# An antibody Fv against an Anaeromyxobacter protein, side chain by side chain

The target is a putative pyridoxamine 5'-phosphate oxidase domain-containing protein from Anaeromyxobacter.

Target sequence: MISHDLSAFLESGVSILLASRDARLVPDCVRAVGARVEAGGTELTVLVPEASAGRCPAALRESGRVAVMFSRPTDHHTIQVKGQVAALAPAAEAERPLVERYTCALARELALVGVPPRLTLRVDRWPCLAVRLRVDGLFVQTPGPGAGAPLGTAVPPERAP

Starting antibody Fv: VH: QVQLVQSGAEVKKPGSSVKVSCKASGYSFSRAPMHWVRQAPGQGLEWMGEIYPLYSYRDYNQRFKGRVTITADESTSTAYMELSSLRSEDTAVYYCARDKERNSFYIAIWGQGTLVTVSS VL: DIVMTQTPLSLSVTPGQPASISCRSSQSLLALDGKTLLHWYLQKPGQSPQLLIYEVSNRASGVPDRFSGSGSGTDFTLKISRVEAEDVGVYYCMQSIEVPDTFGQGTKLEIK

The two are predicted to dock like this:
């Protein structure tokens, strides 16, 4: 399902937004701070800081459905991953290095668009909730002609220079 | 409580280098940025640079470009500032200082200062 | 570099009277998260600087409530409602929104 090249993008220093799908009353969109594609490429684990999770955990438990938006700050290349919640639990301490690696990668990407690394590195991102999802949809959301298309059609993703 | 204890005063000749140490006691040495700030006699405060040990991140005031190097040794909870090609204008008290916590953007804790005198 | 300008540079105050120190920045100190990254320090004679006020108006631990900070954007004020002998020293404003951090020139407070 998730290719090696797509895994590299999803696990890089990209902006990550997570929301419960089919939340009926209020959009519950939260920022995530790292992702890992699980073995086999059919599941994804996304880490959400507990302090900023708000109502998102409750909405995820209620709907069982999740959408995650991954956007590269430098060229706005954007992939949406949709799926069903497979697990929701406090992230284990063993996950902390993933958040730290993500933080460094994000700081490098944001520096290319004028955000000083000190601003990115100093945000407190731990402890986290771990959201594991079974992937049931992959979509290109990069602004432009291919926006909204399912990934895995015959059209390759557009890439900025 | 975090305390910052600096190395002792130094007298140096122009053209040489000085390395000032700053030992942190208490927990969280790597979890907040450490800064170096200097003060020439009778003058104000001048920020020199910072290190964030957790991320191996360093940044410097461009006024000191090429002359200042800031490092840290996590095993001893000690930060260092080395200033090379010393000039008489570098005579100052050098402070290490630390943010309160990782997501603060203000210096809260100061070392006692280290006088460096540069004279022929 | 963001220039921080303090006025006055020297202030002589009768004990018990108020004091006011102004700090102006060459550009806005408002960060994207809504915090304004302007801070005040006191350096008492022979001592290291110490934090008084962080983020415009928040008193650091142990700072008496006669100290207050205010302001927004580029214009900031530190007030001491009743000056005491222990308040003698040099007051600095400092910005931390942009590298390098920069300080005002300092305001020396003396007792008349």
């Amino acid at each position: 399902m998730i290719s090696h090249d797509l895994s590299a993008f999803l696990e890089s220093g990209v902006s990550i937004l997570l929301a419960s799908r089919d939340a009926r009353l209020v959009p519950d969109c939260v920022r995530a701070v790292g992702a890992r594609v699980e073995a086999g490429g059919t599941e994804l684990t996304v880490l959400v800081p507990e302090a900023s999770a708000g109502r998102c955990p409750a909405a995820l438990r209620e709907s069982g459905r999740v959408a995650v938006m991954f956007s590269r700050p430098t060229d706005h290349h954007t992939i949406q991953v949709k799926g069903q919640v497979a697990a929701l639990a406090p992230a284990a301490e063993a996950e902390r290095p993933l958040v730290e690696r993500y933080t460094c990668a994000l700081a490098r990407e944001l520096a290319l668009v004028g955000v000083p690394p000190r601003l990115t590195l100093r945000v407190d991102r731990w402890p986290c909730l771990a959201v594991r999802l079974r992937v049931d949809g992959l979509f290109v959301q990069t602004p432009g002609p291919g926006a909204g298309a399912p990934l895995g059609t015959a059209v390759p993703p557009e890439r900025a220079p | 409580q975090v305390q910052l204890v600096q190395s002792g005063a130094e007298v140096k000749k122009p053209g040489s280098s000085v390395k000032v140490s700053c030992k942190a006691s208490g927990y969280s040495f790597s979890r907040a940025p450490m800064h170096w700030v200097r003060q020439a006699p009778g003058q104000g405060l001048e920020w020199m640079g910072e290190i964030y040990p957790l991320y191996s991140y360093r940044d410097y005031n461009q006024r000191f470009k090429g002359r200042v190097t800031i490092t840290a040794d996590e095993s001893t909870s000690t930060a260092y500032m080395e200033l090379s090609s010393l000039r008489s204008e570098d005579t100052a008290v050098y402070y290490c200082a630390r943010d309160k916590e990782r997501n603060s953007f203000y210096i809260a804790i100061w070392g006692q200062g280290t006088l460096v005198t540069v004279s022929s | 570099d963001i220039v921080m300008t303090q006025t006055p540079l020297s202030l002589s105050v009768t004990p018990g009277q108020p004091a006011s120190i102004s700090c102006r920045s060459s550009q806005s100190l408002l960060a994207l998260d809504g915090k304004t990254l302007l801070h005040w320090y006191l350096q008492k004679p022979g001592q290291s600087p110490q934090l008084l006020i962080y983020e415009v108006s928040n008193r650091a631990s142990g700072v008496p409530d006669r100290f207050s900070g205010s302001g927004s954007g580029t214009d900031f004020t530190l007030k001491i409602s009743r000056v005491e002998a222990e308040d003698v020293g040099v007051y600095y404003c400092m910005q931390s929104i942009e590298v390098p951090d920069t300080f005002g020139q300092g305001t020396k407070l003396e007792i008349k």

The site is mostly helical. One stretch of the target presents R96, E100, T103 and C104. Another runs from P116 to D124, mixing the hydrophobic P117, L119 and L121 with two positive arginines, R118 and R122.

All structures and changes in binding here come from computation, not measurement. Antibody residues are labelled VH or VL, and unlabelled residues belong to the target. Numbering is sequential along each chain. Each step modifies the best design so far, called the template, and is compared with it.

## The heavy-chain loops

Step 1 is VH P33A/Y55F. The CDR-H1 proline rests against R122, while the CDR-H2 tyrosine lies across E100, T103, C104 and L121. The variant is predicted to bind about as well as the template, which stays in place. Alanine makes no lasting contact, but phenylalanine keeps all the tyrosine's partners, suggesting that the ring matters more than its hydroxyl.

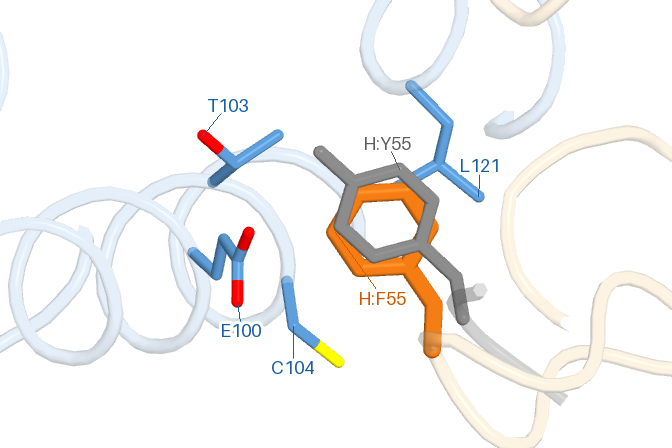
VH Y55F beside target E100, T103, C104 and L121, with the old side chain gray, the new one orange and target residues blue. Here and below, any dashes link polar atoms that lie close in one sampled model; the text follows the consensus of the predictions, so the two can differ.

Step 2, VH P33D/E50D, replaces the same proline and a glutamate that forms a salt bridge with R118. The pair is predicted to destabilize the complex greatly and is dropped. No reliable pose emerges. The shorter aspartate may fail to reach R118, or a charge may fit poorly where the proline sits.

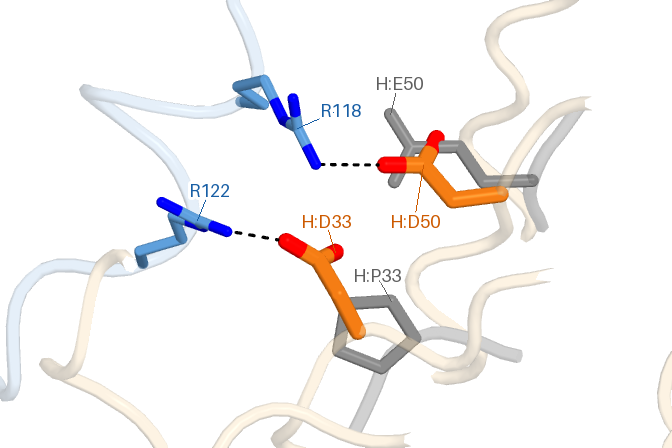
VH P33D/E50D with target R118 and R122.

In step 3, VH Y52E/L54R changes a tyrosine lying against L121 and R122 and a leucine touching E100. This variant is predicted to bind worse, and its placement on the target is uncertain. Each new charge looks complementary to a nearby target residue, but exposed charge pairs may not repay the loss of hydrophobic packing.

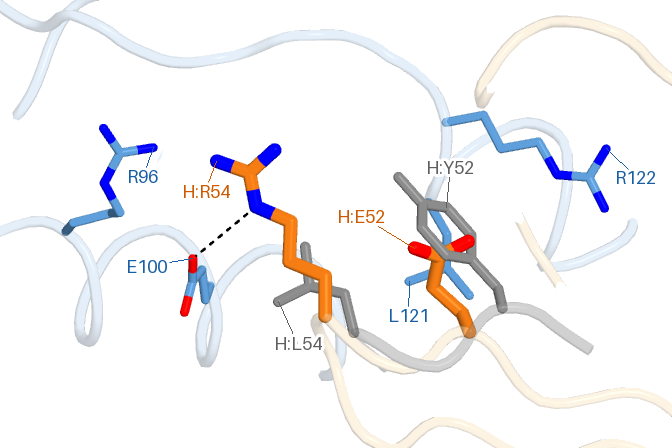
VH Y52E/L54R with target R96, E100, L121 and R122.

Step 4 tries VH P33W/Y57S, altering the proline beside R122 and a tyrosine that covers P117, R118 and L121. Predicted binding is far worse, with no dependable structure to inspect. Tryptophan could crowd the interface, and serine could leave a hydrophobic patch uncovered. The two effects cannot be separated here.

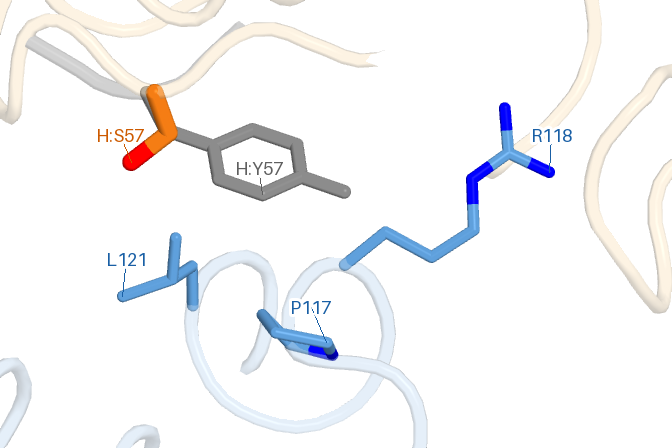
VH Y57S, laid onto the template's pose, with target P117, R118 and L121.

Step 5, VH R31H/R102P, removes two arginines that sit near the similarly charged R96. VH R102 also packs against D124 and forms a salt bridge with it. The predicted stability of the complex is essentially unchanged, so the starting design remains the template.

Neither new residue holds a target contact, and the pose shifts. VH Y52 meets P117, the VH L54 backbone hydrogen-bonds to R108, VH Y55 trades E100 and T103 for A107, and VH Y57 leaves L121. Relief from repulsion may offset the lost salt bridge, though the movement clouds that reading.

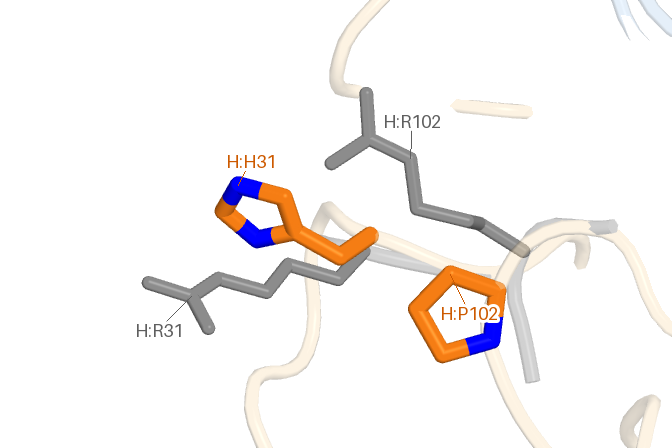
VH R31H/R102P, with the old binder laid onto the new pose and no target residue close enough to draw.

## The light-chain edge

Step 6 makes a single substitution in CDR-L1, VL A31L, where the alanine has no consistent contact with the target. It is predicted to stabilize the complex and becomes part of the template. The leucine now rests on L119. Its longer, branched side chain probably spans a gap that a methyl group cannot, shielding hydrophobic surface from water.

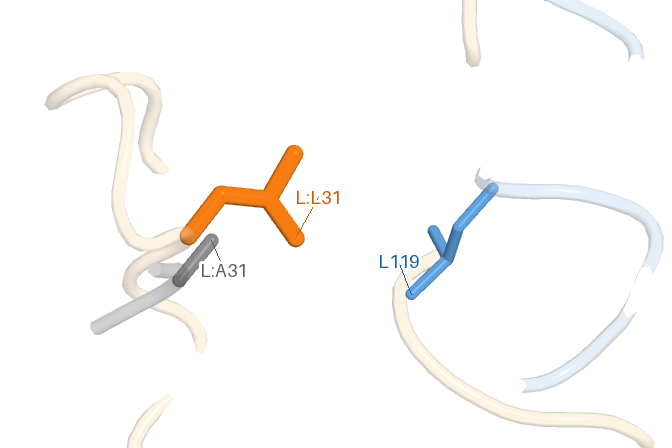
VL A31L with target L119.

Step 7 is VL E98D, shortening a CDR-L3 glutamate that only grazes R118. The variant is predicted to bind much as before and is not carried forward. The aspartate's backbone hydrogen-bonds to R118, and VH R102 no longer sits near R96. Neither change registers in the outcome, and either acid seems acceptable here.

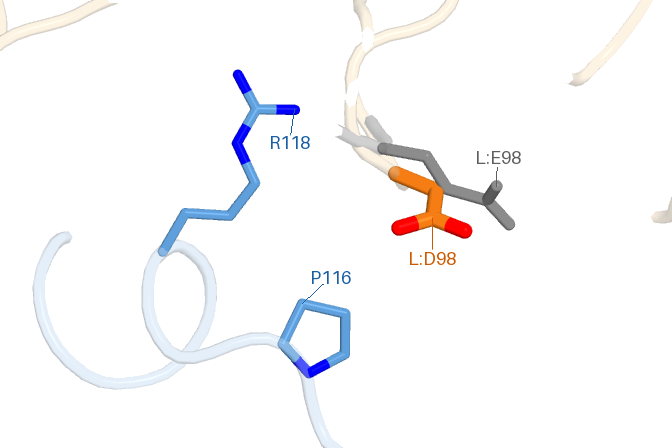
VL E98D with target P116 and R118.

## Around E100, R118 and R122

In step 8, VH L54Y puts an aromatic ring in place of the leucine touching E100. The result is predicted to bind far worse. Tyrosine still packs against E100 and adds a hydrogen bond to it, while a salt bridge that VH R31 makes to E100 in the current template disappears. The ring may be too bulky, but the contacts do not clearly explain so large a loss.

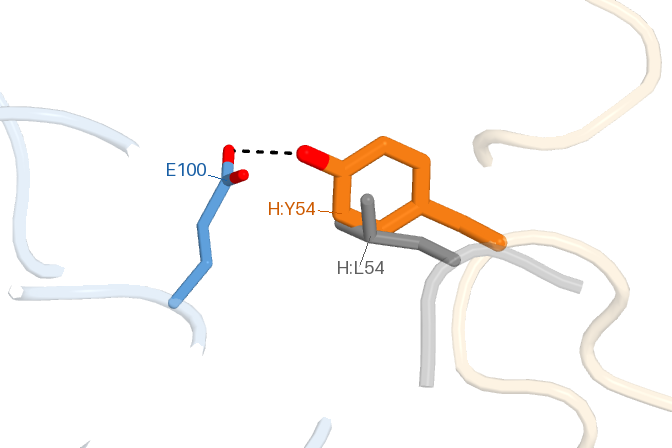
VH L54Y with target E100.

Step 9, VH E50Q/N103Y, changes the glutamate paired with R118 and a CDR-H3 asparagine lying against D124. Together they are predicted to destabilize the complex severely, and the pose is unresolved. Glutamine keeps glutamate's length without its charge, whereas the aspartate of step 2 keeps charge without length. R118 may need both, although each variant carries a second substitution that could be responsible.

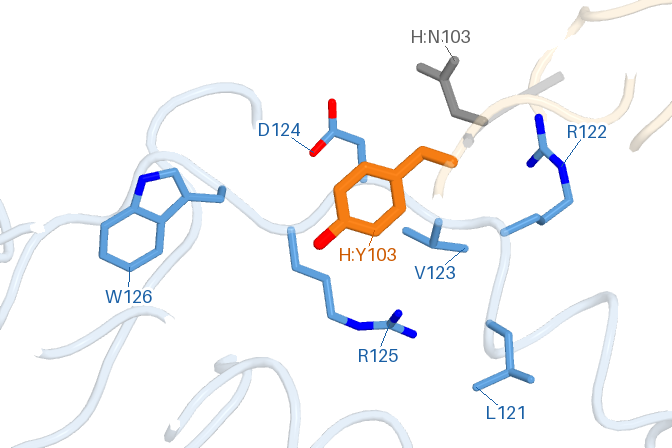
VH N103Y with the target stretch from L121 to W126.

Step 10 is VH Y57F/D99Y. In the template, the tyrosine contacts P117 and L121, and the aspartate forms a salt bridge with R122. The variant is predicted to bind worse and is set aside.

Phenylalanine keeps both partners and adds R108, while the new tyrosine hydrogen-bonds to R118. Among other rearrangements, R122 pairs with VL D33 but also lies near the positive VL K35, and R118 swaps its packing on VL V99 for VH F105. Replacing a small acid with a large ring is plausibly the more disruptive change.

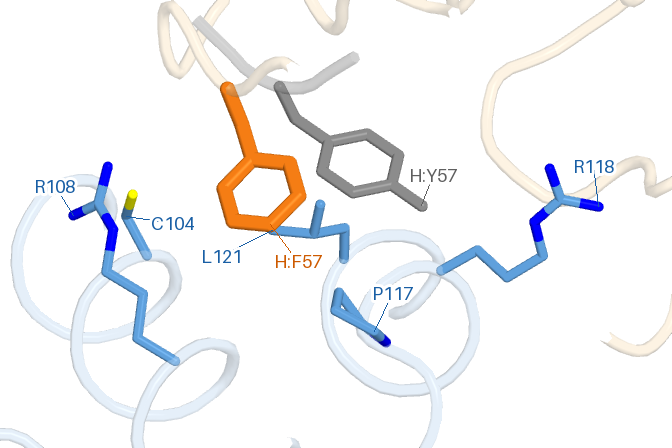
VH Y57F with target C104, R108, P117, R118 and L121.

Step 11 tests VH R31S alone. This arginine has mixed surroundings, bridging to E100 while sitting close to R96. Predicted binding holds about level, and the template keeps its arginine. Serine makes no lasting contact, so the attraction and repulsion it removes may roughly cancel. That also makes the lost salt bridge a doubtful explanation for step 8 on its own.

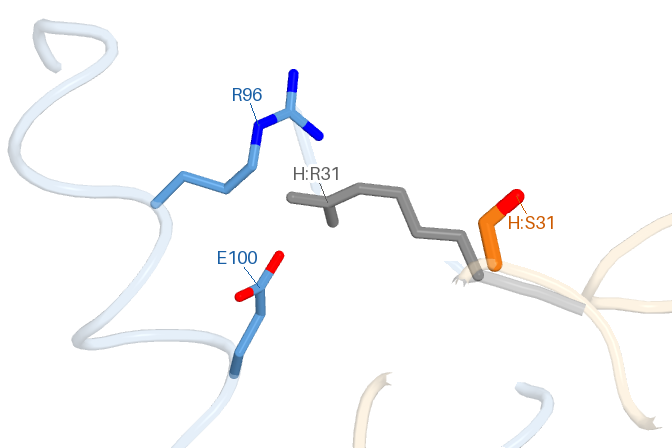
VH R31S with target R96 and E100.

Step 12, VL S96K, replaces a CDR-L3 serine whose backbone hydrogen-bonds to R118. The substitution is predicted to destabilize the complex. The backbone bond survives, but lysine brings a positive charge close to both R118 and R122, making repulsion the likely cost.

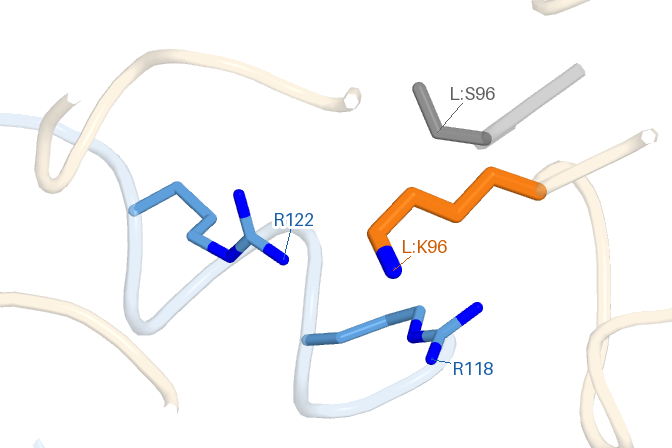
VL S96K with target R118 and R122.

## CDR-H2 and CDR-H3 along L121 to D124

Step 13 is VH Y55N/R102K. The tyrosine spans E100, T103, C104 and L121, and the arginine touches D124 near R96. This pair is predicted to bind far worse, and no trustworthy pose is found. Since lysine preserves the charge and even proline is tolerated there in step 5, suspicion falls on the missing ring, whose surface asparagine cannot match.

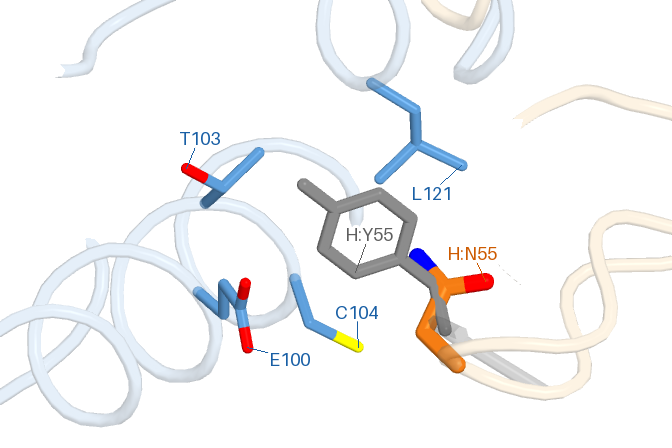
VH Y55N, laid onto the template's pose, with target E100, T103, C104 and L121.

In step 14, VH Y52R/R102T changes that same arginine along with the tyrosine against L121 and R122. A large destabilization is predicted, again without a reliable structure. The new arginine would face R122 while giving up aromatic packing. Step 3 also fares poorly with the opposite charge there, hinting that the position prefers a neutral ring, though neither step isolates it.

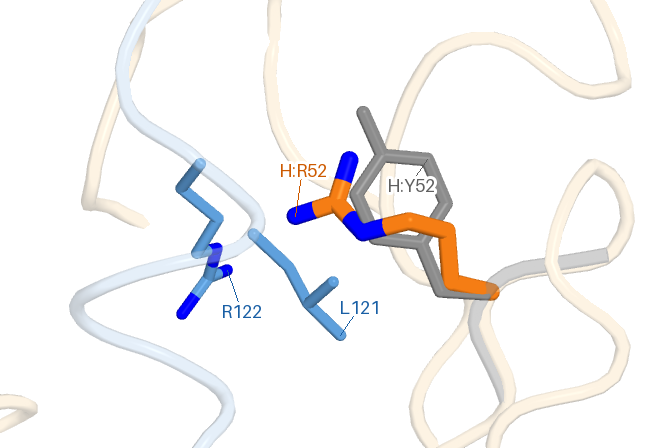
VH Y52R, laid onto the template's pose, with target L121 and R122.

Step 15 makes two CDR-H3 substitutions, VH E101G/F105W. The glutamate has no persistent target contact, and the phenylalanine lies against L119 and R122. The variant is predicted to bind better, and both substitutions enter the template.

Tryptophan contacts R118, L121 and R122, while glycine stays clear of the target. Nearby, VH N103 gains hydrogen bonds to R122 and the D124 backbone, and VH R102 is no longer near R96. The VH D99 salt bridge to R122 and the VL V99 contact with R118 are lost. The broader ring may cover the helix more fully, and glycine may let the loop settle, but neither can be credited alone.

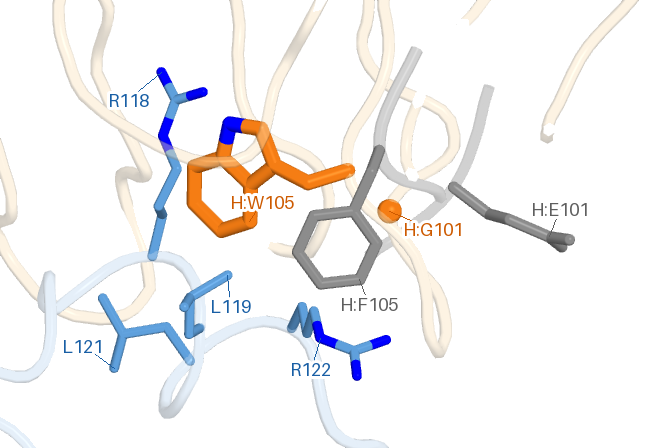
VH E101G/F105W with target R118, L119, L121 and R122.

Step 16, VH Y57R, exchanges the tyrosine over P117 and L121 for arginine. The variant is predicted to bind far worse. Arginine touches the same residues, but VH W105 loses R118 and L121, VH N103 loses a hydrogen bond to R122, and VH R102 is back near R96. Salt bridges from VH E50 and VH D99 to R122 appear, yet apparently cannot compensate. A charged group probably suits this hydrophobic patch poorly.

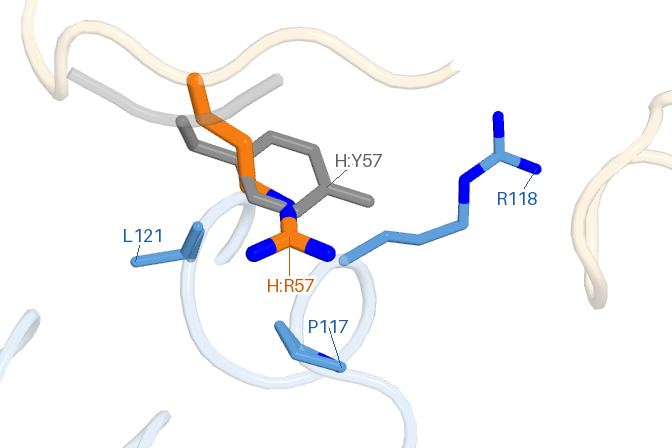
VH Y57R with target P117, R118 and L121.

Step 17 is VH R102E/N103W. The arginine forms a salt bridge with D124, and the asparagine hydrogen-bonds to R122 and the D124 backbone. The pair is predicted to destabilize the complex and is not kept. Glutamate now places a negative charge beside D124. Tryptophan retains the backbone bonds to R122 and packs against V123 and D124, but loses the bond to the D124 backbone. Either the repulsion or that missing bond could account for the result.

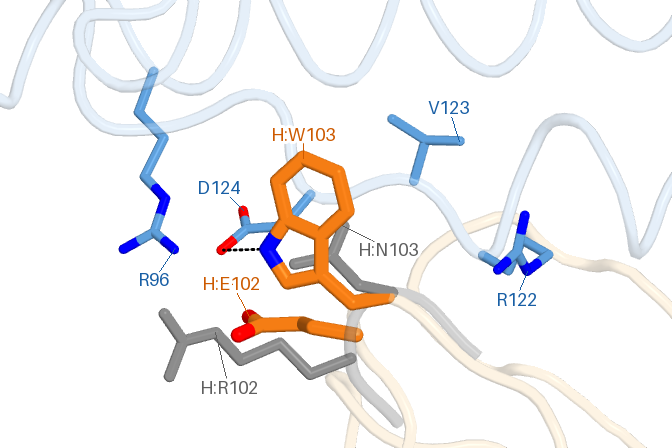
VH R102E/N103W with target R96, R122, V123 and D124.

## The whole interface

The best design of the series comes from step 15 and carries VH E101G/F105W and VL A31L. It is predicted to bind far better than the start, with moderate confidence in the modelled interface.

Final design: VH: QVQLVQSGAEVKKPGSSVKVSCKASGYSFSRAPMHWVRQAPGQGLEWMGEIYPLYSYRDYNQRFKGRVTITADESTSTAYMELSSLRSEDTAVYYCARDKGRNSWYIAIWGQGTLVTVSS VL: DIVMTQTPLSLSVTPGQPASISCRSSQSLLLLDGKTLLHWYLQKPGQSPQLLIYEVSNRASGVPDRFSGSGSGTDFTLKISRVEAEDVGVYYCMQSIEVPDTFGQGTKLEIK

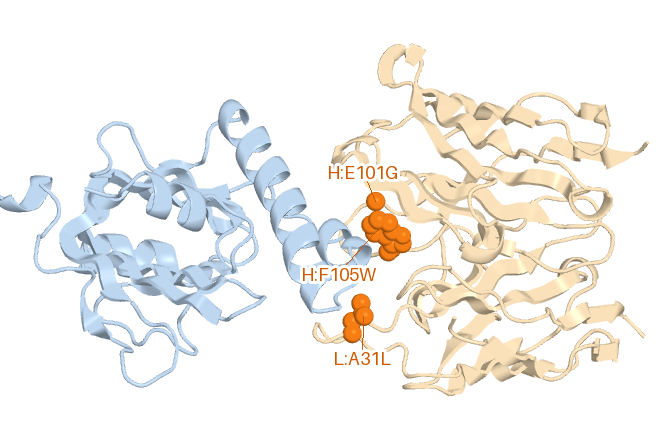
The final complex, with the target pale blue, the binder pale orange and the side chains that differ from the start as orange spheres.

The predictions favor a binder that covers the target's exposed hydrophobic residues. That means leucine at VL 31 for L119, and aromatic rings at VH 52, 55 and 57 around L121, reaching out to C104 and P117. Tryptophan at VH 105, tested only alongside glycine at VH 101, extends that cover across R118 and R122. At VH 54, leucine is preferred to tyrosine.

Around this core, the models favor complementary polar groups: the acids VH E50 and VL D101 for R118, VL D33 for R122, and VH N103 for hydrogen bonds to R122 and D124. VH 31 and VL 98 tolerate the alternatives tried.

They disfavor positive charge near R118 and R122, and small or charged replacements for the CDR-H2 rings. An added hydrogen bond or salt bridge is no guarantee of better predicted binding, particularly when hydrophobic packing is lost along the way.